Substitutions in a minibinder against a Eubacteriales helix-turn-helix domain protein

The target is a helix-turn-helix domain protein from Eubacteriales.

Target sequence: MSQSALTFGNFINKKRKIKGITQKNVADALGVTTVYVCDIEKNRRYPPTKGDMLSKLAKILTLNEDEKNILYDLAGSDKGCAPPDLTEYIMSSDIIRTALRTAKKKATTDDWQQFIDNLHKK

Starting binder sequence: SNETPEQKARRIEYRLMFSRLLAIQTAIRKQIEKNKGDKKLVAELERQLAIVAKMMEEILDAL

All structures and effects on binding described here come from computed models of the complex, and none has been measured.

(1) The first variant is p.Arg11Lys. Arg11, in the binder's first helix, lies against target Asp66 and forms a salt bridge with it. Predicted binding is essentially unchanged, and the starting design remains the running best. Lysine only grazes target Asn64 and Asp66, but its positive charge near the aspartate may compensate for the lost bridge.

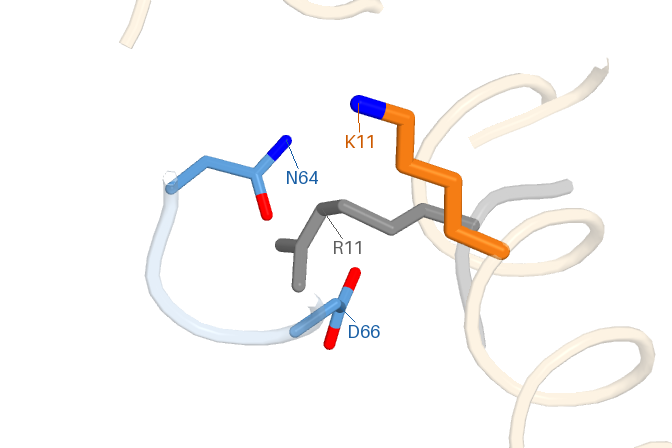
The p.Arg11Lys site beside target Asn64 and Asp66, with the old side chain gray, the new one orange and target residues blue, as in all close-ups. Dashes in these pictures mark polar contacts in a single prediction; the text goes by what most predictions agree on, which may be fewer bonds.

(2) In the binder's second helix, p.Ala50Asp replaces an alanine that just brushes target Ser4. The variant is expected to bind about as well as the running best and is not retained. Aspartate makes the same marginal contact, suggesting a peripheral position that tolerates a charge without profiting from it.

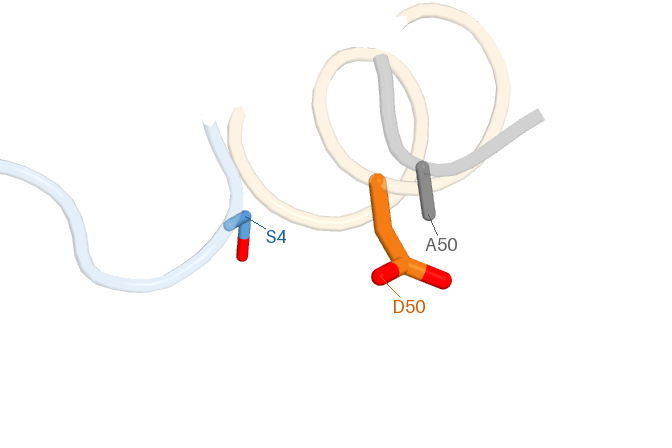
The p.Ala50Asp substitution next to target Ser4.

(3) The next variant combines p.Leu22Phe + p.Leu49Lys + p.Leu63Tyr. Leu22 rests on target Asp73 and Leu49 on Ser4 and Ala5, while the terminal Leu63 lightly touches Asn64, Asp66 and Ile70. The combination is predicted to diminish binding greatly and is discarded. Phe22 extends to target Leu74 and Ser77, Lys49 keeps the leucine's partners, and Tyr63 settles against Asp66 and Ile70. However, binder Arg15 loses its packing and salt bridge with Asp66, and binder Thr26 its hydrogen bond to Ser77. The rings may displace these polar contacts, although no substitution can be blamed individually.

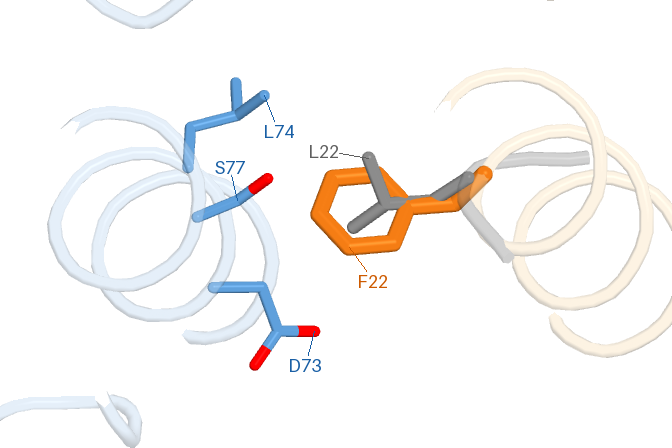
The p.Leu22Phe substitution with target Asp73, Leu74 and Ser77.

(4) With p.Arg11Tyr, an aromatic residue replaces the arginine that pairs with target Asp66. This is a poorer predicted binder, so arginine stays. Tyrosine still lies against Asp66 but cannot form a salt bridge. Since lysine is tolerated, positive charge probably matters more here than contact alone.

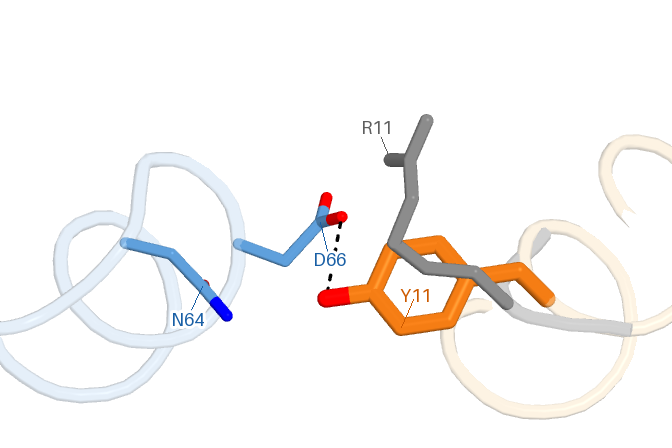
The p.Arg11Tyr substitution near target Asn64 and Asp66.

(5) The substitution p.Gln25Tyr alters a first-helix residue that sits against target Ala5 and Leu6 and hydrogen-bonds to the Leu6 backbone. The variant is predicted to bind far worse and is dropped. The model finds no reliable placement for this binder, so new contacts cannot be assigned. A rigid ring plausibly fits poorly where the slender glutamine reaches the target's main chain.

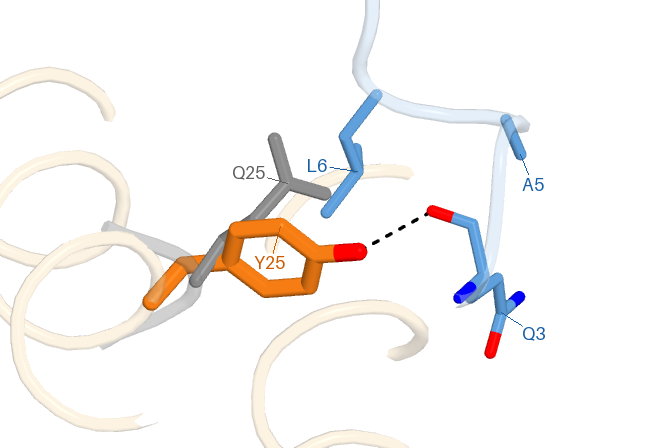
The p.Gln25Tyr site with target Gln3, Ala5 and Leu6.

(6) In the second helix, p.Ala53Arg lengthens a small residue that contacts target Ala5 and Leu6. The change is predicted to boost binding, and this variant becomes the running best. Arginine keeps both contacts, adds packing against Ser4, and hydrogen-bonds to the backbone of Gln3 and Ala5. The target's N-terminal loop seems to suit a long side chain that lies along it and donates hydrogen bonds to its exposed carbonyls.

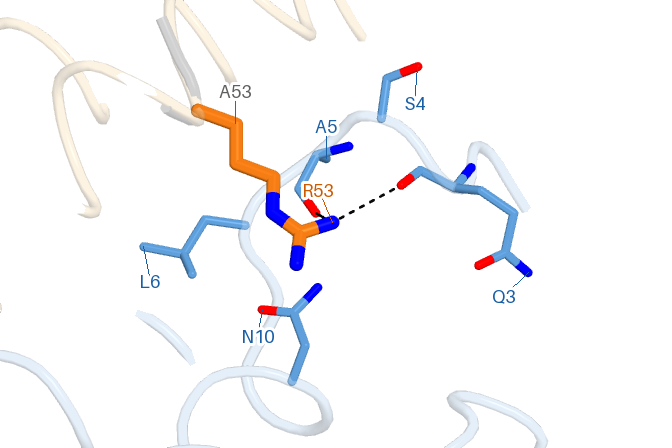
The p.Ala53Arg substitution with target Gln3, Ser4, Ala5, Leu6 and Asn10.

(7) Onto this background come p.Gln25Arg + p.Glu33Arg + p.Glu58Met. Gln25 engages target Ala5 and Leu6, whereas neither glutamate has a steady partner on the target. Together they are expected to hurt binding severely, and none is kept. Arg25 retains the Ala5 contact and the Leu6 backbone bond, adding a hydrogen bond to Ser77 and a salt bridge with Asp78; Arg33 and Met58 stay off the interface. Binder Glu57 and Leu60 gain contacts with target Leu6 and Lys14, respectively, but binder Arg29 leaves Ala5, and Arg53 loses its Ser4 contact and Ala5 backbone bond. A disturbed grip on the loop may outweigh the gains.

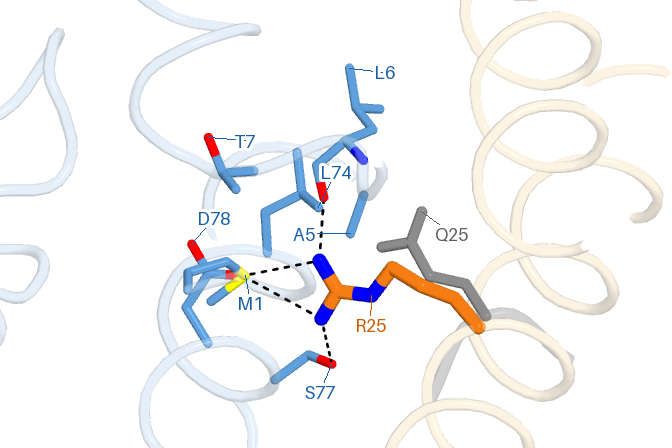
The p.Gln25Arg substitution among target Met1, Ala5, Leu6, Thr7, Leu74, Ser77 and Asp78.

(8) At the binder's C terminus, p.Leu63His replaces a leucine that, in the running best, rests on target Asp66. Binding is predicted to worsen, and leucine is retained. Histidine contacts target Glu67 instead, so the more polar ring may be less suited to the place that leucine occupies.

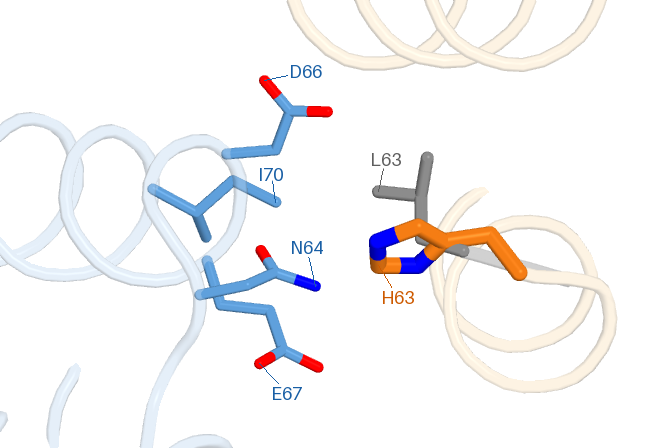
The p.Leu63His substitution with target Asn64, Asp66, Glu67 and Ile70.

(9) The variant p.Ala50Ser + p.Leu60Ile + p.Ala62Leu modifies the second helix. Ala50 skims target Ser4, Leu60 lies against Phe11 and Ile70, and Ala62 has no stable target contact. The result is a better predicted binder, and all three substitutions enter the running best. Ser50 still only skims Ser4, Ile60 keeps Phe11 but not Ile70, and Leu62 finds no partner. Binder Arg53 gains target Asn10 while giving up Ser4 and the Ala5 backbone bond. These contacts do not clearly explain the improvement, which can be credited only to the set.

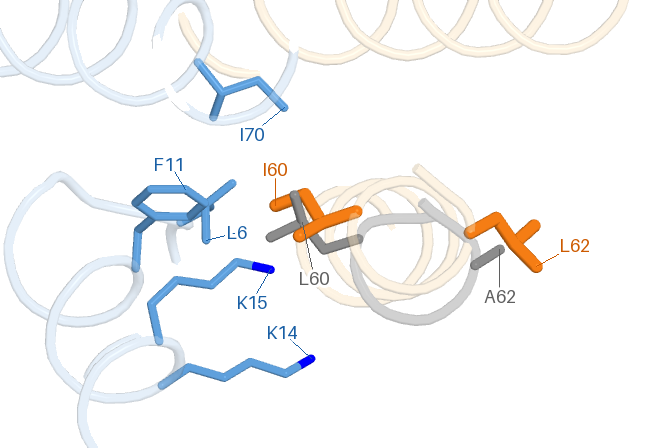
The p.Leu60Ile and p.Ala62Leu substitutions with target Leu6, Phe11, Lys14, Lys15 and Ile70.

(10) In the first helix, p.Gln7Glu + p.Ser19Gly + p.Ala23Val changes residues that make no lasting contact with the target. The combination is expected neither to help nor to hurt, and the running best stands. The replacements also stay clear of the target, consistent with positions that contribute little directly.

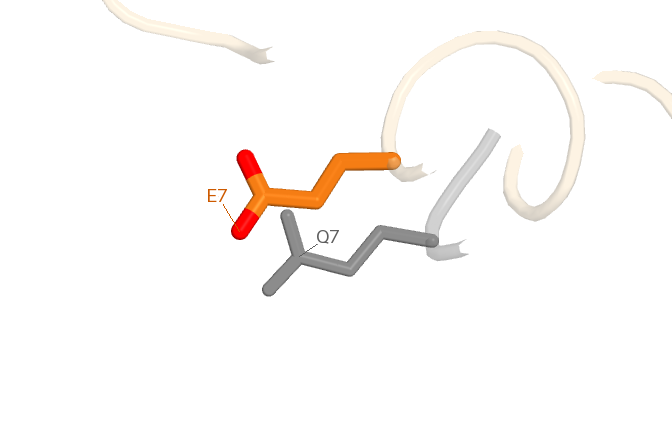
The p.Gln7Glu substitution, with no target residue close enough to be drawn.

(11) Taken alone, p.Ser19Gly removes a side chain that has no steady hold on the target. Predicted binding stays about the same, and serine is kept. Glycine makes no contact either, and its usual tendency to destabilize helices carries no evident cost in this model.

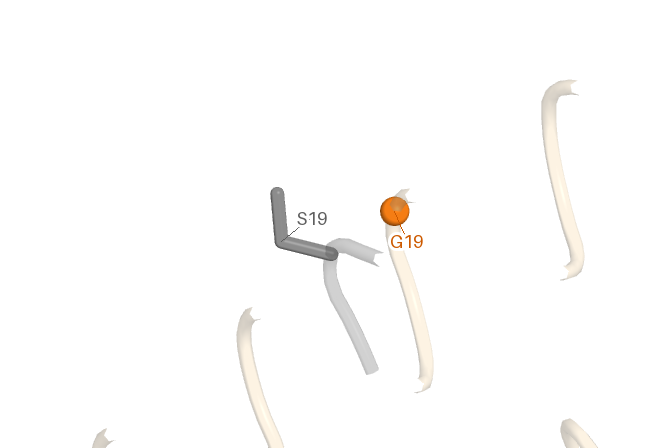
The p.Ser19Gly substitution, with no target residue near enough to show.

(12) The set p.Phe18His + p.Gln25Asn + p.Ile60Tyr spans both helices. Phe18 contacts target Leu6 and Ile70, Gln25 holds Ala5 and Leu6, and Ile60 meets Phe11. This variant is a much poorer predicted binder and is set aside. No dependable binding arrangement emerges. Histidine brings polarity to a hydrophobic patch, asparagine may be too short to reach the Leu6 backbone, and tyrosine may crowd Phe11, but these possibilities cannot be separated.

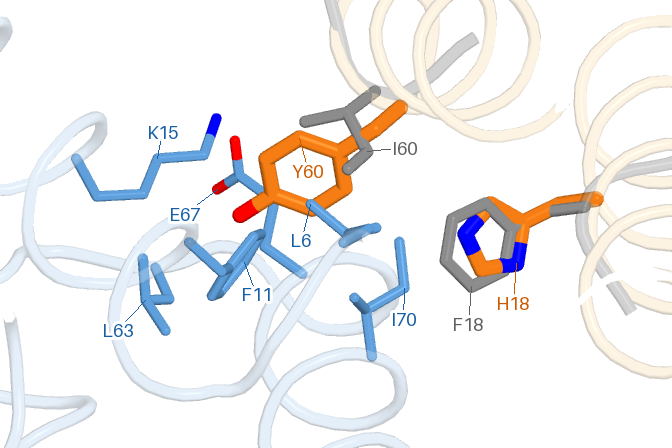
The p.Ile60Tyr and p.Phe18His substitutions, laid onto the earlier design's pose, with target Leu6, Phe11, Lys15, Leu63, Glu67 and Ile70.

(13) The substitution p.Arg20Ala shortens a first-helix residue with no consistent target partner. It is predicted to diminish binding and is not adopted. Alanine likewise stays off the target, yet binder Arg53 loses its hydrogen bond to the Gln3 backbone. An indirect effect on the binder's shape or charge is possible, though the local contacts offer no explanation.

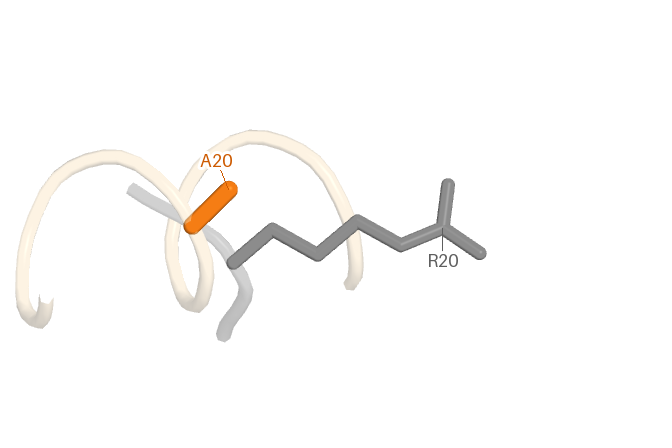
The p.Arg20Ala substitution, with no target residue within drawing range.

(14) Here p.Gln25Arg appears by itself, replacing the glutamine that contacts target Ala5 and bonds to the Leu6 backbone. The variant is predicted to bind worse, so Gln25 remains. Arginine preserves the backbone bond and again reaches Ser77 and Asp78, but no longer packs against Ala5 or Leu6, and binder Arg29 again leaves Ala5. New contacts from binder Glu46, Arg53 and Glu57 to target Ser4, Asn10 and Leu6, respectively, do not make up the difference. Close fit against the loop apparently counts for more than added polar interactions.

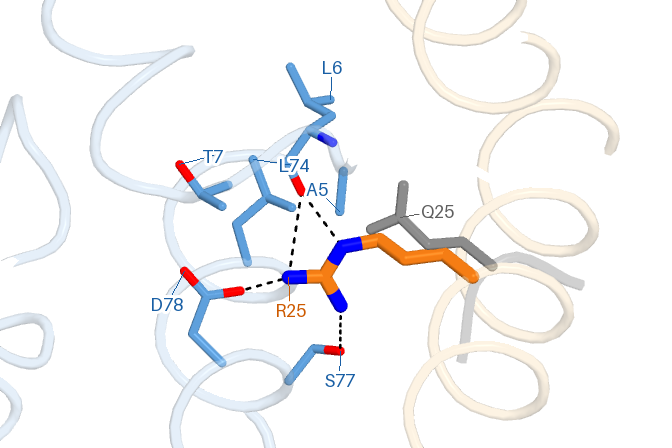
The p.Gln25Arg substitution with target Ala5, Leu6, Thr7, Leu74, Ser77 and Asp78.

(15) In p.Arg11Asn + p.Leu49Trp + p.Ile60Val, the original residues are the arginine bridging to target Asp66, the leucine on Ser4 and Ala5, and the isoleucine on Phe11. The changes are expected to hurt binding greatly and are not carried forward. Asn11 scarcely reaches Asp66, while Trp49 and Val60 keep their predecessors' partners. Binder Arg15 and Arg53 pick up target Asn69 and Ser4, respectively, but binder Arg29 loses Ala5 and Glu46 loses its hydrogen bond to Ser4. The missing charge at position 11 and the bulk of tryptophan beside the loop may both contribute.

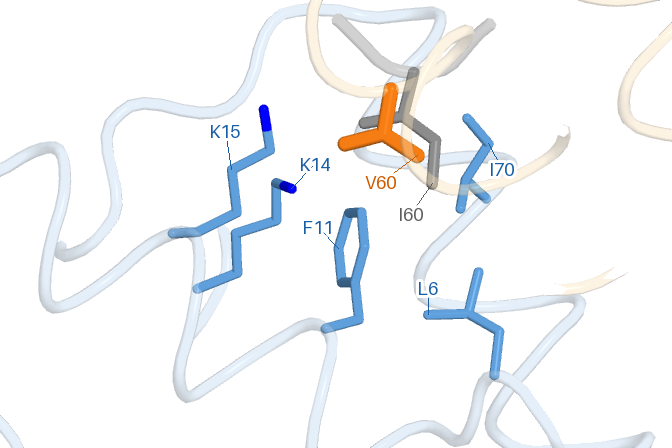
The p.Ile60Val substitution with target Leu6, Phe11, Lys14, Lys15 and Ile70.

(16) Early in the first helix, p.Lys8Glu reverses the charge of a residue that does not steadily touch the target. The prediction shows no appreciable change in binding, and the running best is unaltered. Glutamate also lacks a partner, suggesting that charge matters little here. Binder Arg53 regains contact with target Ser4, without evident benefit.

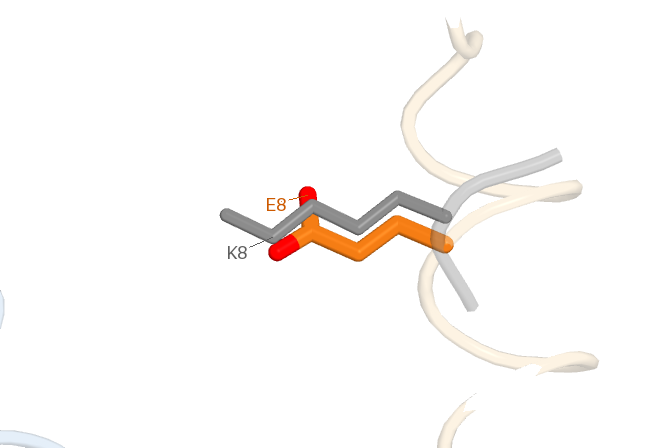
The p.Lys8Glu substitution, with no target residue close enough to appear.

(17) The variant p.Arg11Phe + p.Gln25Ile + p.Leu63His replaces the binder's Arg11 and Leu63, both partners of target Asp66, along with Gln25 at Ala5 and Leu6. It is predicted to bind far worse and is discarded. The complex cannot be modelled with confidence. Phenylalanine cannot form the salt bridge, isoleucine cannot donate the side-chain hydrogen bond, and p.Leu63His is unfavorable alone on an earlier background, so several losses probably coincide.

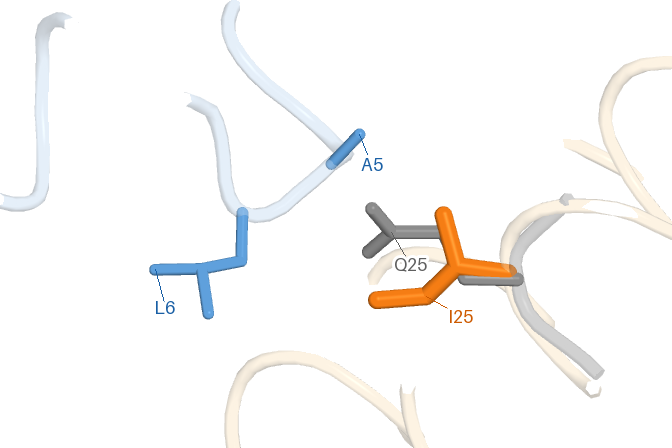
The p.Gln25Ile substitution, laid onto the earlier design's pose, beside target Ala5 and Leu6.

(18) The combination p.Arg11Phe + p.Gln25Glu + p.Ile60Val alters the binder residues facing target Asp66, Ala5 and Leu6, and Phe11, respectively. It is predicted to diminish binding sharply, leaving the running best in place. The binder's position on the target is again uncertain. Position 11 loses its charge, while glutamate, though shaped like glutamine, lacks the amide hydrogen-bond donor and may be repelled by target Asp78. The share of each substitution is unresolved.

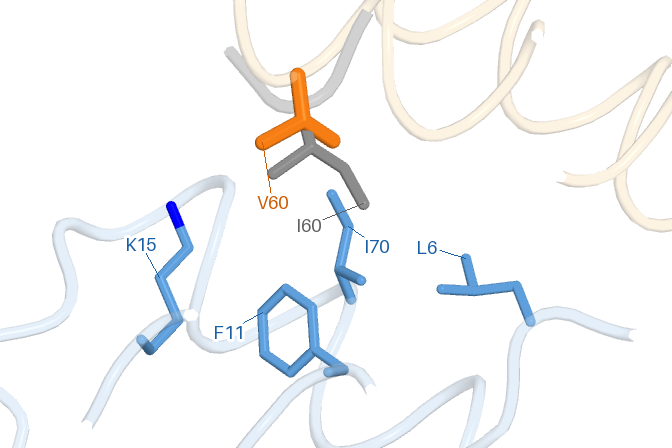
The p.Ile60Val substitution, laid onto the earlier design's pose, with target Leu6, Phe11, Lys15 and Ile70.

The best design overall is variant 9, which carries p.Ala50Ser + p.Ala53Arg + p.Leu60Ile + p.Ala62Leu. It is predicted to bind better than the starting design, and its interface is modelled with confidence.

Final binder sequence: SNETPEQKARRIEYRLMFSRLLAIQTAIRKQIEKNKGDKKLVAELERQLSIVRKMMEEIIDLL

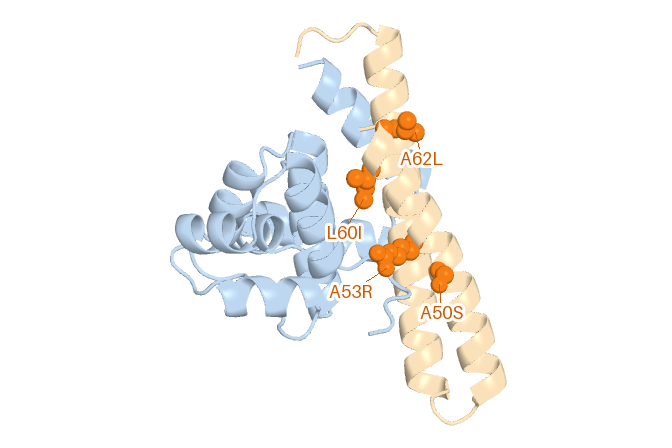
The whole final complex, with the target pale blue, the binder pale orange and the side chains that differ from the start shown as orange spheres.

The predictions favor a binder that fits closely around the target's N-terminal loop, from Gln3 to Leu6. At binder position 25 they favor glutamine, which combines packing with a backbone hydrogen bond; every variant that replaces it fares worse. At position 53 they favor a long hydrogen-bond donor, arginine being the only substitution that helps on its own. Binder Glu46, Leu49 and Arg29 complete this grip. Nonpolar side chains at binder positions 18, 56 and 60 cover target Leu6, Ile70 and Phe11, while binder Leu22 rests on Ser77 and Leu63 on Asp66.

Around this core, the models favor complementary charges: arginine or lysine at binder position 11 and Arg15 near target Asp66, Arg29 against Asp78, and Asp61 against Lys14. Binder positions 7, 8, 19, 23 and 50 appear tolerant, whereas Arg20 is worth keeping despite its lack of direct contact. The predictions argue against removing the positive charge at position 11, placing histidine at position 63, and introducing larger side chains whose new contacts come at the expense of existing ones.